# Point mutations in a minibinder against TrmB

The target is the transcriptional regulator TrmB from Actinomycetes.

Target sequence: MVIDVSGMIAKLRAAGGDTTDVEVKLAAGGLPVSLTATLSALANLPGGGTIILGLDERVGFRPVRIAEPQPLKQSLAAKARAFTPPVRLTIDDGIVDGEPVVVARVHECDRSAKPCRVTATGASYRRVVPARV

Starting binder sequence: HMTPKEAANFLFDHIREEIEKVMDDAFANFGLSKEQKEEIEKRFKQLEELIKKHKKKVAETDSKDELEKLGDEVHQFATDIVDFIVIQMQLS

Computed backbone of the complex, before any changes:
């Protein structure tokens, strides 16, 4: 099923920018490099939020062509699994101005499990943060 | 409609802008220590040097495969910086 997000985009265009719970990312060259920060912010936000991949907010939220949508979705899902607990996503296809985008709903992390944290794998992080207390 | 070289250079500039925004948001909204900020800034400087180096290589190659490799290297380095920043925010 293709999700029509035109109403959400119209509100973003009228407001002149992203809202607290909606993040728009250019994805022309693959996953946005800022994705981990966005997932962390939205998963820990009350009510969660929405990520729309394939729009350029600098030019009125116009769609840009996503070269490989299915690999992009797979990479997005994989990035969400790199959290503890894993960030829960619902990933759908969307349409903006007749062009395809990727829509990811980021579900709020369960209150008892908050915050959803990036699973640290770097040696320097482990050496700086004690394992106990 | 960009040439492959123009697309690579555009990607590098966009990545730098994204990291700068993540850094600025982290510095403004989290209680990061001076040491955490210095380490993040050091990594950002390393990204800027990597981009400068890779832009020179882009100018010297006509290979689409090599251009994609150069893009992937910058993308991966930048992704690791964002992961690092998020972990610092979790510790603050």
């Amino acid at each position: 099923m293709v999700i029509d997000v035109s109403g959400m985009i119209a509100k973003l265009r009228a407001a002149g920018g992203d809202t607290t719970d909606v993040e728009v990312k250019l994805a022309a060259g693959g996953l946005p490099v800022s994705l981990t920060a966005t997932l962390s912010a939205l998963a820990n936000l009350p009510g969660g939020g929405t990520i729309i991949l394939g729009l350029d907010e600098r030019v009125g939220f116009r769609p840009v062509r996503i070269a490989e949508p299915q690999p992009l979705k797979q990479s997005l899902a994989a990035k969400a699994r790199a959290f503890t607990p894993p960030v829960r996503l619902t990933i759908d296809d969307g349409i903006v101005d007749g062009e395809p985008v990727v829509v990811a709903r980021v579900h709020e992390c369960d209150r008892s499990a908050k915050p959803c944290r990036v699973t640290a794998t770097g040696a320097s992080y482990r050496r700086v943060v004690p394992a106990r207390v | 409609h960009m040439t492959p070289k123009e697309a690579a250079n555009f990607l590098f500039d966009h990545i730098r802008e994204e990291i700068e925004k993540v850094m600025d948001d982290a510095f403004a909204n989290f209680g990061l220590s001076k040491e955490q900020k210095e380490e993040i800034e050091k990594r950002f400087k390393q990204l800027e040097e990597l981009i400068k180096k890779h832009k020179k290589k882009v100018a010297e190659t006509d290979s689409k495969d090599e251009l994609e490799k150069l893009g992937d290297e910058v993308h991966q380095f930048a992704t690791d910086i964002v992961d690092f920043i998020v972990i610092q925010m979790q510790l603050s």

Every structure and binding effect described here is predicted by computation rather than measured.

## Trial 1: E18L

Glu18, in the binder's first helix, rests against target Val33 and hydrogen-bonds to Ser34. Carrying E18L, the binder is predicted to form a far weaker interaction with the target than the starting design, which remains the parent sequence. The variant cannot be placed reliably on the target. Leucine offers a nonpolar surface but cannot accept a hydrogen bond, which probably explains the loss.

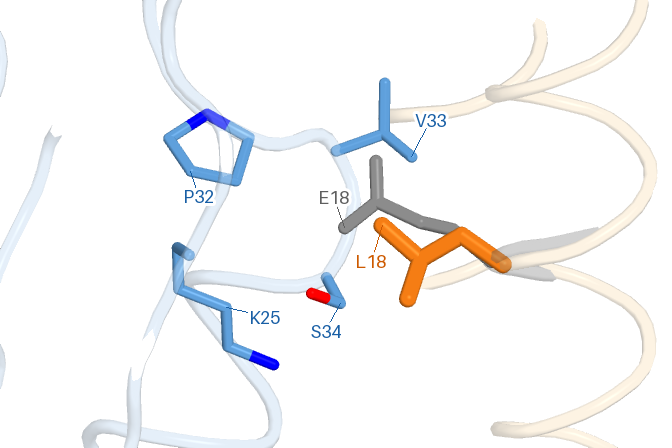
E18L laid onto the parent's pose, with the old side chain gray, the new one orange, and target Lys25, Pro32, Val33 and Ser34 blue. Each close-up shows one of several predicted models, with close polar atoms joined by dashes; only those that persist from model to model count as bonds in the text.

## Trial 2: E18K

The same glutamate, beside target Val33 and Ser34, now becomes a positively charged lysine. The prediction flags E18K for a possible large loss of affinity. Again no dependable binding mode emerges. Polarity alone seems insufficient, since lysine donates hydrogen bonds where glutamate accepts them.

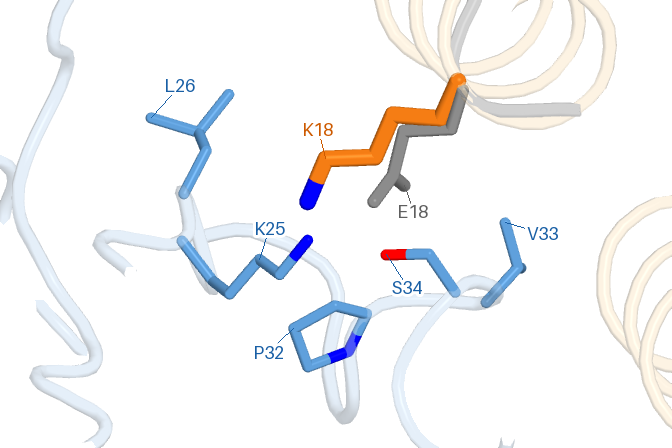
E18K laid onto the parent's pose, near target Lys25, Leu26, Pro32, Val33 and Ser34.

## Trial 3: A78W

Ala78, in the binder's third helix, touches target Val33. If A78W is tested, it is expected to come out far behind the parent sequence. The binder's position becomes uncertain, most likely because a space that suits a methyl group cannot hold tryptophan's double ring.

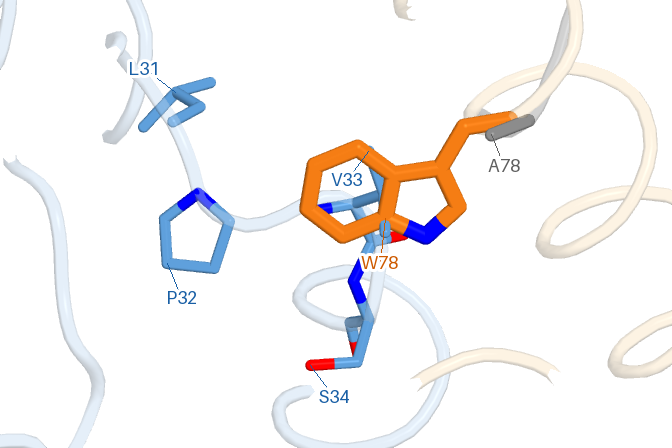
A78W superimposed on the parent's pose, with target Leu31, Pro32, Val33 and Ser34.

## Trial 4: H75N

One turn earlier in that helix, binder His75 hydrogen-bonds to the backbone of target Leu31 and leans on Val33. Owing to H75N, the modelled complex weakens greatly. No trustworthy arrangement is found. Asparagine can also form hydrogen bonds, but it may lack the reach and packing surface of the histidine ring.

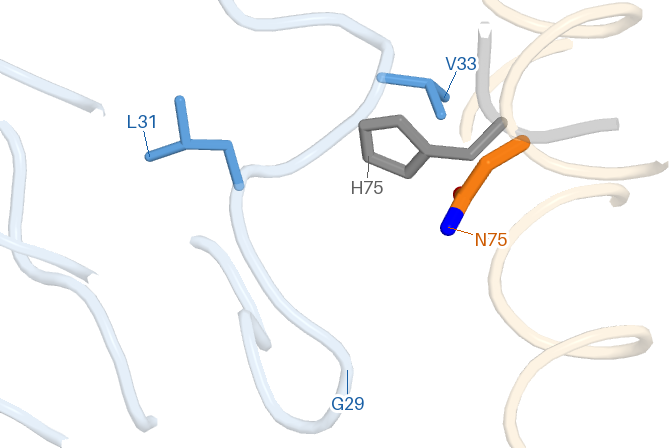
H75N with target Gly29, Leu31 and Val33.

## Trial 5: E68Q

Glu68 lies in the binder's third helix and has no lasting contact with the target. After E68Q, which removes its charge, the binder is predicted to show a gain in affinity over the parent sequence.

Gln68 makes no lasting contact either, but elsewhere binder Leu11 now meets target Gly29, and binder Phe84 meets target Val128. The effect appears indirect, and the contacts do not reveal how it arises. E68Q is carried forward into the parent sequence.

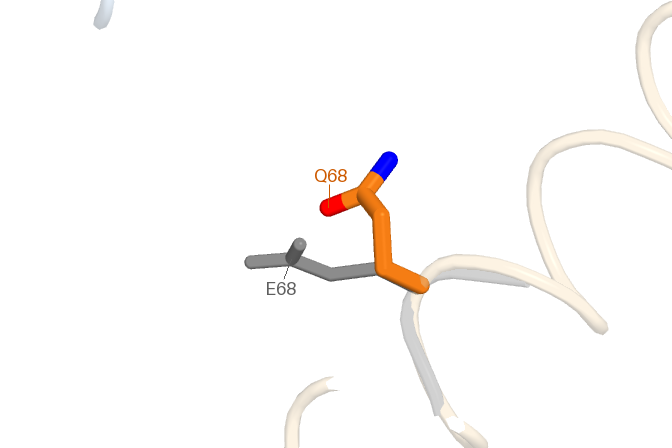
E68Q, with no target residue near enough to be drawn.

## Trial 6: L91P

Leu91, at the end of the binder's third helix, does not consistently touch the target. The L91P variant is predicted to bind far less avidly than the parent sequence. It has no well-defined position on the target. Proline lacks the backbone hydrogen that a helix relies on, so it may disturb neighbouring binder Gln90, which hydrogen-bonds to target Arg117 and Val118.

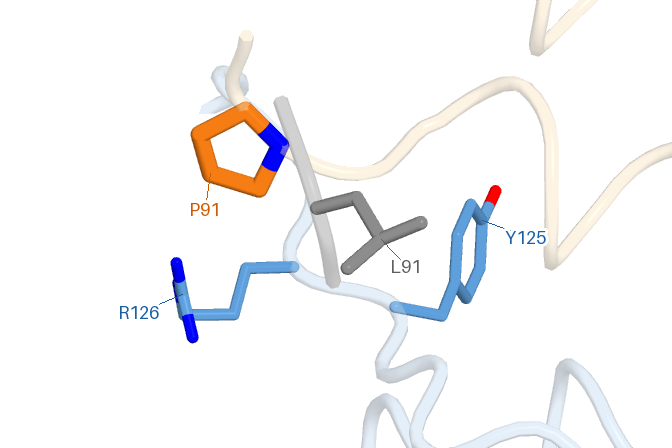
L91P with target Tyr125 and Arg126.

## Trial 7: I15F

Ile15, in the binder's first helix, lies against target Val33. Carrying I15F, the binder forms an interaction whose computed strength roughly matches that of the parent sequence. Phe15 still touches target Val33, but binder Ile19 no longer does, so the ring may simply trade one contact for another. The mutation is not kept.

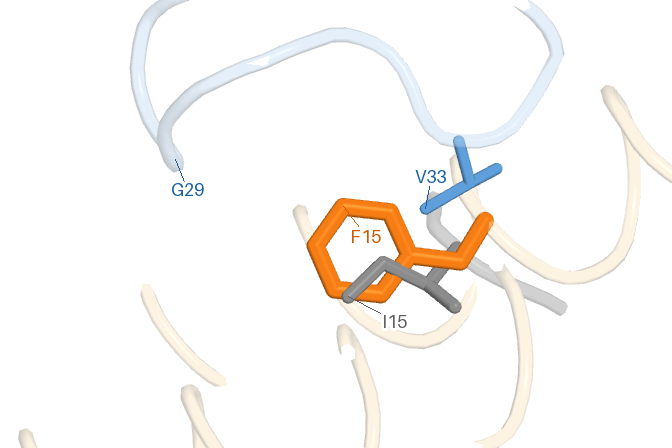
I15F with target Gly29 and Val33.

## Trial 8: I87E

Ile87, late in the binder's third helix, nestles among target Val118, Ala120 and Tyr125. The prediction flags I87E for a possible steep drop in affinity. No convincing complex forms in the model. This patch is largely nonpolar, and a carboxylate pressed into it would probably shed water with little compensation.

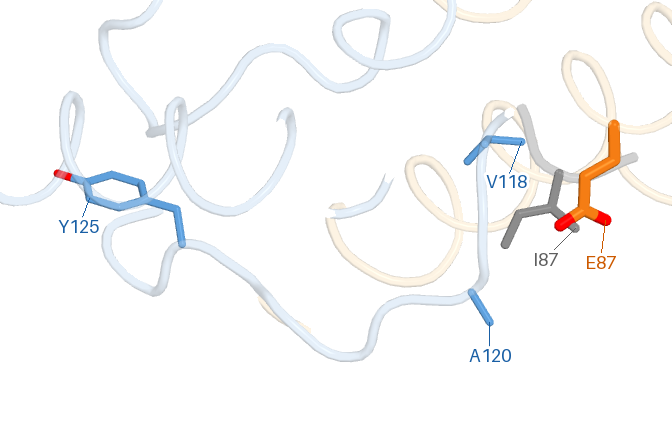
I87E with target Val118, Ala120 and Tyr125.

## Trial 9: I19V

Binder Ile19 contacts target Val33 from the first helix, and valine shortens it by one carbon. If I19V is tested, it is expected to come out ahead of the parent sequence.

Val19 only grazes target Val33, so added contact does not explain the gain. Perhaps the smaller side chain lets its neighbours settle more comfortably. I19V joins E68Q in the parent sequence.

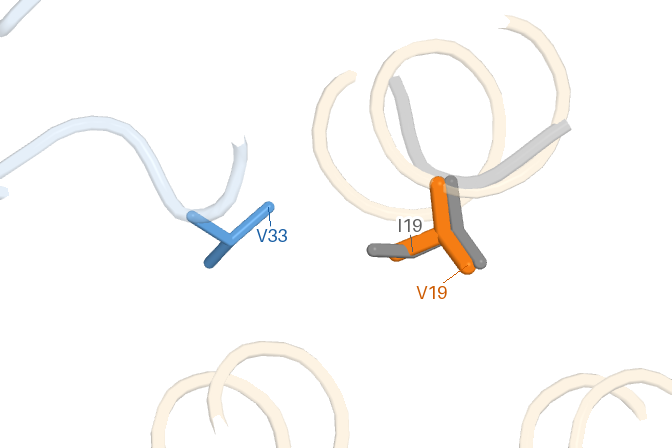
I19V with target Val33.

## Trial 10: H14I

His14, in the binder's first helix, rests on target Leu26. Owing to H14I, the predicted complex weakens. Ile14 keeps the contact with target Leu26 and also reaches Arg58, but binder Glu18 loses its hydrogen bond to target Ser34. That bond is plausibly worth more than the extra packing, and His14 stays.

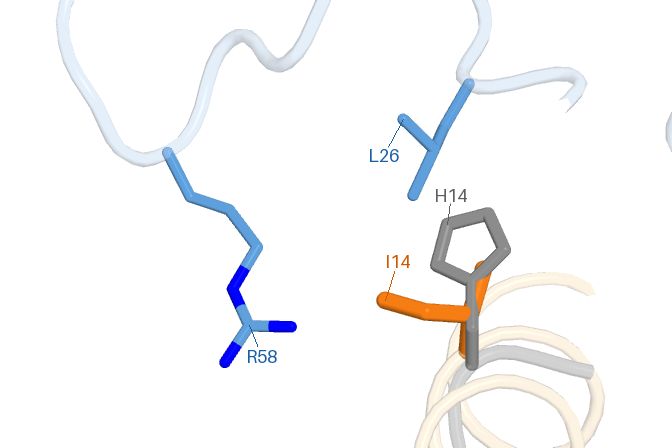
H14I with target Leu26 and Arg58.

## Trial 11: H75N with E68Q and I19V present

In the updated parent sequence, His75 still bonds to the backbone of target Leu31 and touches Val33. After H75N, the binder is predicted to show a large loss in affinity. This time it can be placed, and Asn75 merely brushes target Gly29, Leu31 and Val33, without the hydrogen bond. This supports the idea that asparagine is too short here.

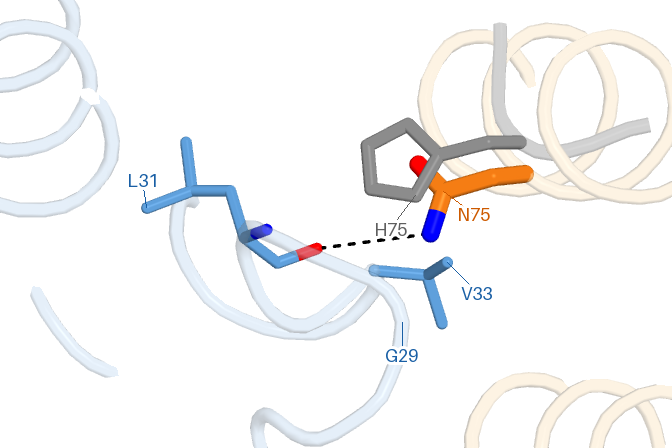
H75N in the updated binder, with target Gly29, Leu31 and Val33.

## Trial 12: I15W

Binder Ile15, still in contact with target Val33, now becomes tryptophan. The I15W variant is predicted to bind the target more avidly than the parent sequence.

Trp15 keeps target Val33 and extends to Gly29. Glycine leaves the loop backbone exposed, and the broad indole may cover it better than isoleucine or phenylalanine can. However, phenylalanine was tried before I19V, so the two rings had different neighbours. I15W is carried forward.

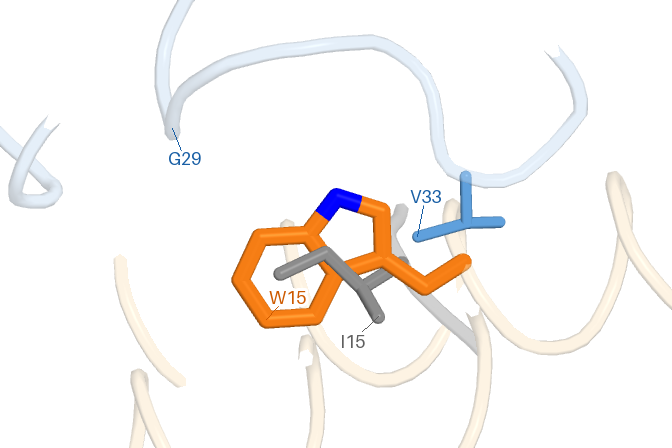
I15W with target Gly29 and Val33.

## Trial 13: E18L with E68Q, I19V and I15W present

Binder Glu18 now lies against target Pro32, Val33 and Ser34, hydrogen-bonding to the backbone of Val33 and Ser34 as well as to the serine side chain. Carrying E18L, the binder is predicted to interact far more weakly than the parent sequence does. As before, its placement is unreliable. The accumulated mutations apparently cannot make up for the carboxylate's hydrogen bonds.

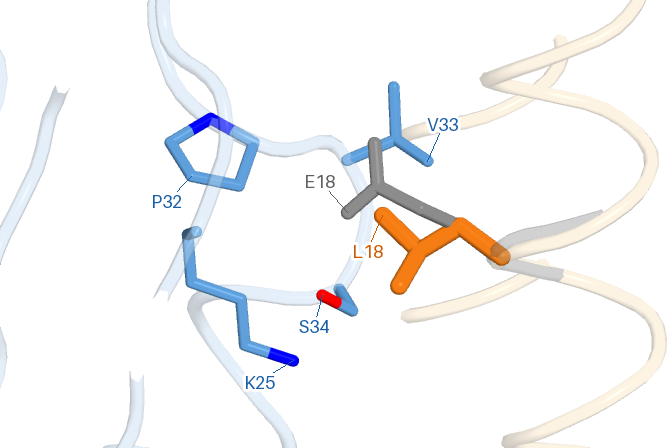
E18L laid onto the updated parent's pose, with target Lys25, Pro32, Val33 and Ser34.

## Trial 14: E17R

Glu17, in the binder's first helix, forms a salt bridge with target Arg58. The prediction flags E17R as possibly making no difference to affinity. Arg17 puts a positive charge near target Arg58, so the contacts alone would suggest a penalty. Water and flexible side chains may soften both the attraction and the repulsion. The parent sequence keeps Glu17.

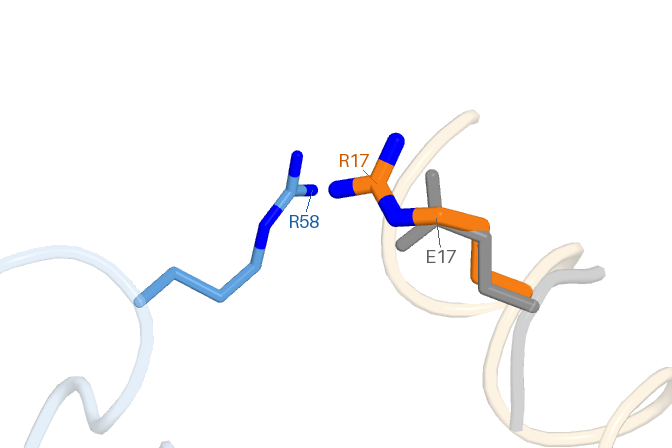
E17R with target Arg58.

## Trial 15: V82M

Val82, in the binder's third helix, fits against target Val33 and Ser34. If V82M is tested, it is expected to fall far behind the parent sequence. The model finds no secure way to seat the variant. Methionine is also hydrophobic, but its greater length probably crowds a closely fitted spot.

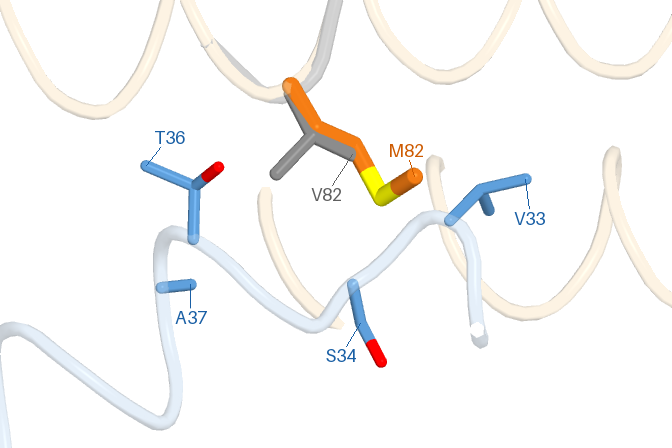
V82M superimposed on the parent's pose, with target Val33, Ser34, Thr36 and Ala37.

## Trial 16: D80A

Asp80 sits in the binder's third helix without a persistent partner on the target. With D80A, the modelled complex stays about as strong as before. Ala80 finds no partner either, which suggests that this side chain contributes little to the interface. The mutation is not kept.

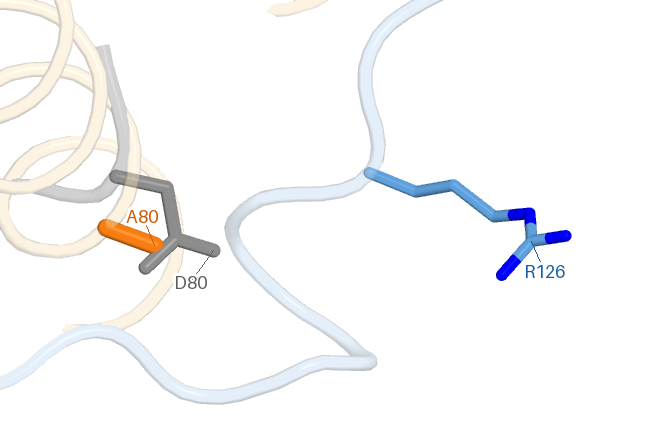
D80A with target Arg126.

## Trial 17: D83E

Asp83, in the binder's third helix, hydrogen-bonds to target Thr36 and forms a salt bridge with Lys79. After D83E, the binder is predicted to show near parity in affinity with the parent sequence. Glu83 preserves the salt bridge and touches target Thr36 without the hydrogen bond. Keeping the charge may be enough here, and the parent sequence retains Asp83.

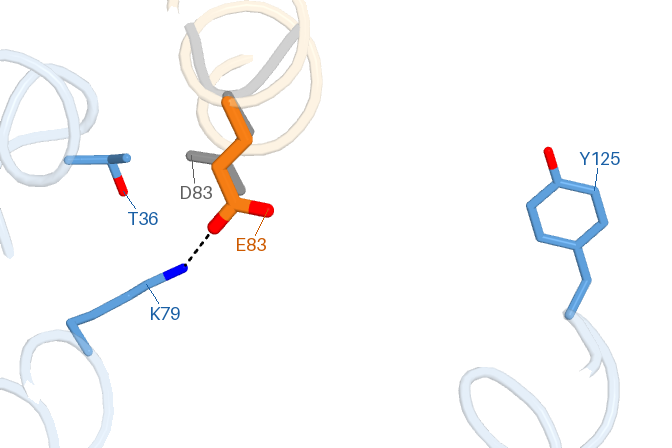
D83E with target Thr36, Lys79 and Tyr125.

## The final design: I15W, I19V and E68Q

The best design in the series combines I15W, I19V and E68Q. It is predicted to bind far better than the starting design, and its interface is modelled with confidence.

Final binder sequence: HMTPKEAANFLFDHWREEVEKVMDDAFANFGLSKEQKEEIEKRFKQLEELIKKHKKKVAETDSKDELQKLGDEVHQFATDIVDFIVIQMQLS

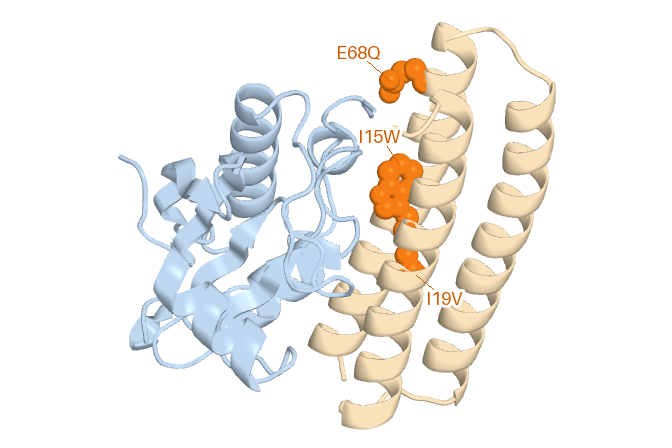
The whole final complex, with the target pale blue, the binder pale orange, and the side chains changed by I15W, I19V and E68Q as orange spheres.

## What this target wants from a binder

The predictions favor a binder that surrounds target Val33 with closely fitted side chains and hydrogen-bonds to the nearby backbone. On the binder, that means glutamate at position 18, bonding to target Val33 and Ser34, and histidine at 75, reaching target Leu31. Binder positions 78 and 82 do best with the compact alanine and valine. Bulk is favored at binder position 15, where tryptophan spans target Gly29 and Val33, alongside the smaller valine at binder position 19.

Around this core, the predictions prefer binder His14 to isoleucine against target Leu26, and a nonpolar binder Ile87 against target Val118. Binder Val22, Val86 and Gln90 also line the modelled interface, though no trial varies them. Either acidic residue at binder position 83 suits target Lys79, while the mutations at binder positions 17 and 80 make little predicted difference. Away from the contact surface, glutamine is favored over glutamate at binder position 68.

The binder changes that the predictions most disfavor are removing the carboxylate at 18, shortening His75, enlarging Ala78 or Val82, placing a negative charge at 87, and introducing proline at 91.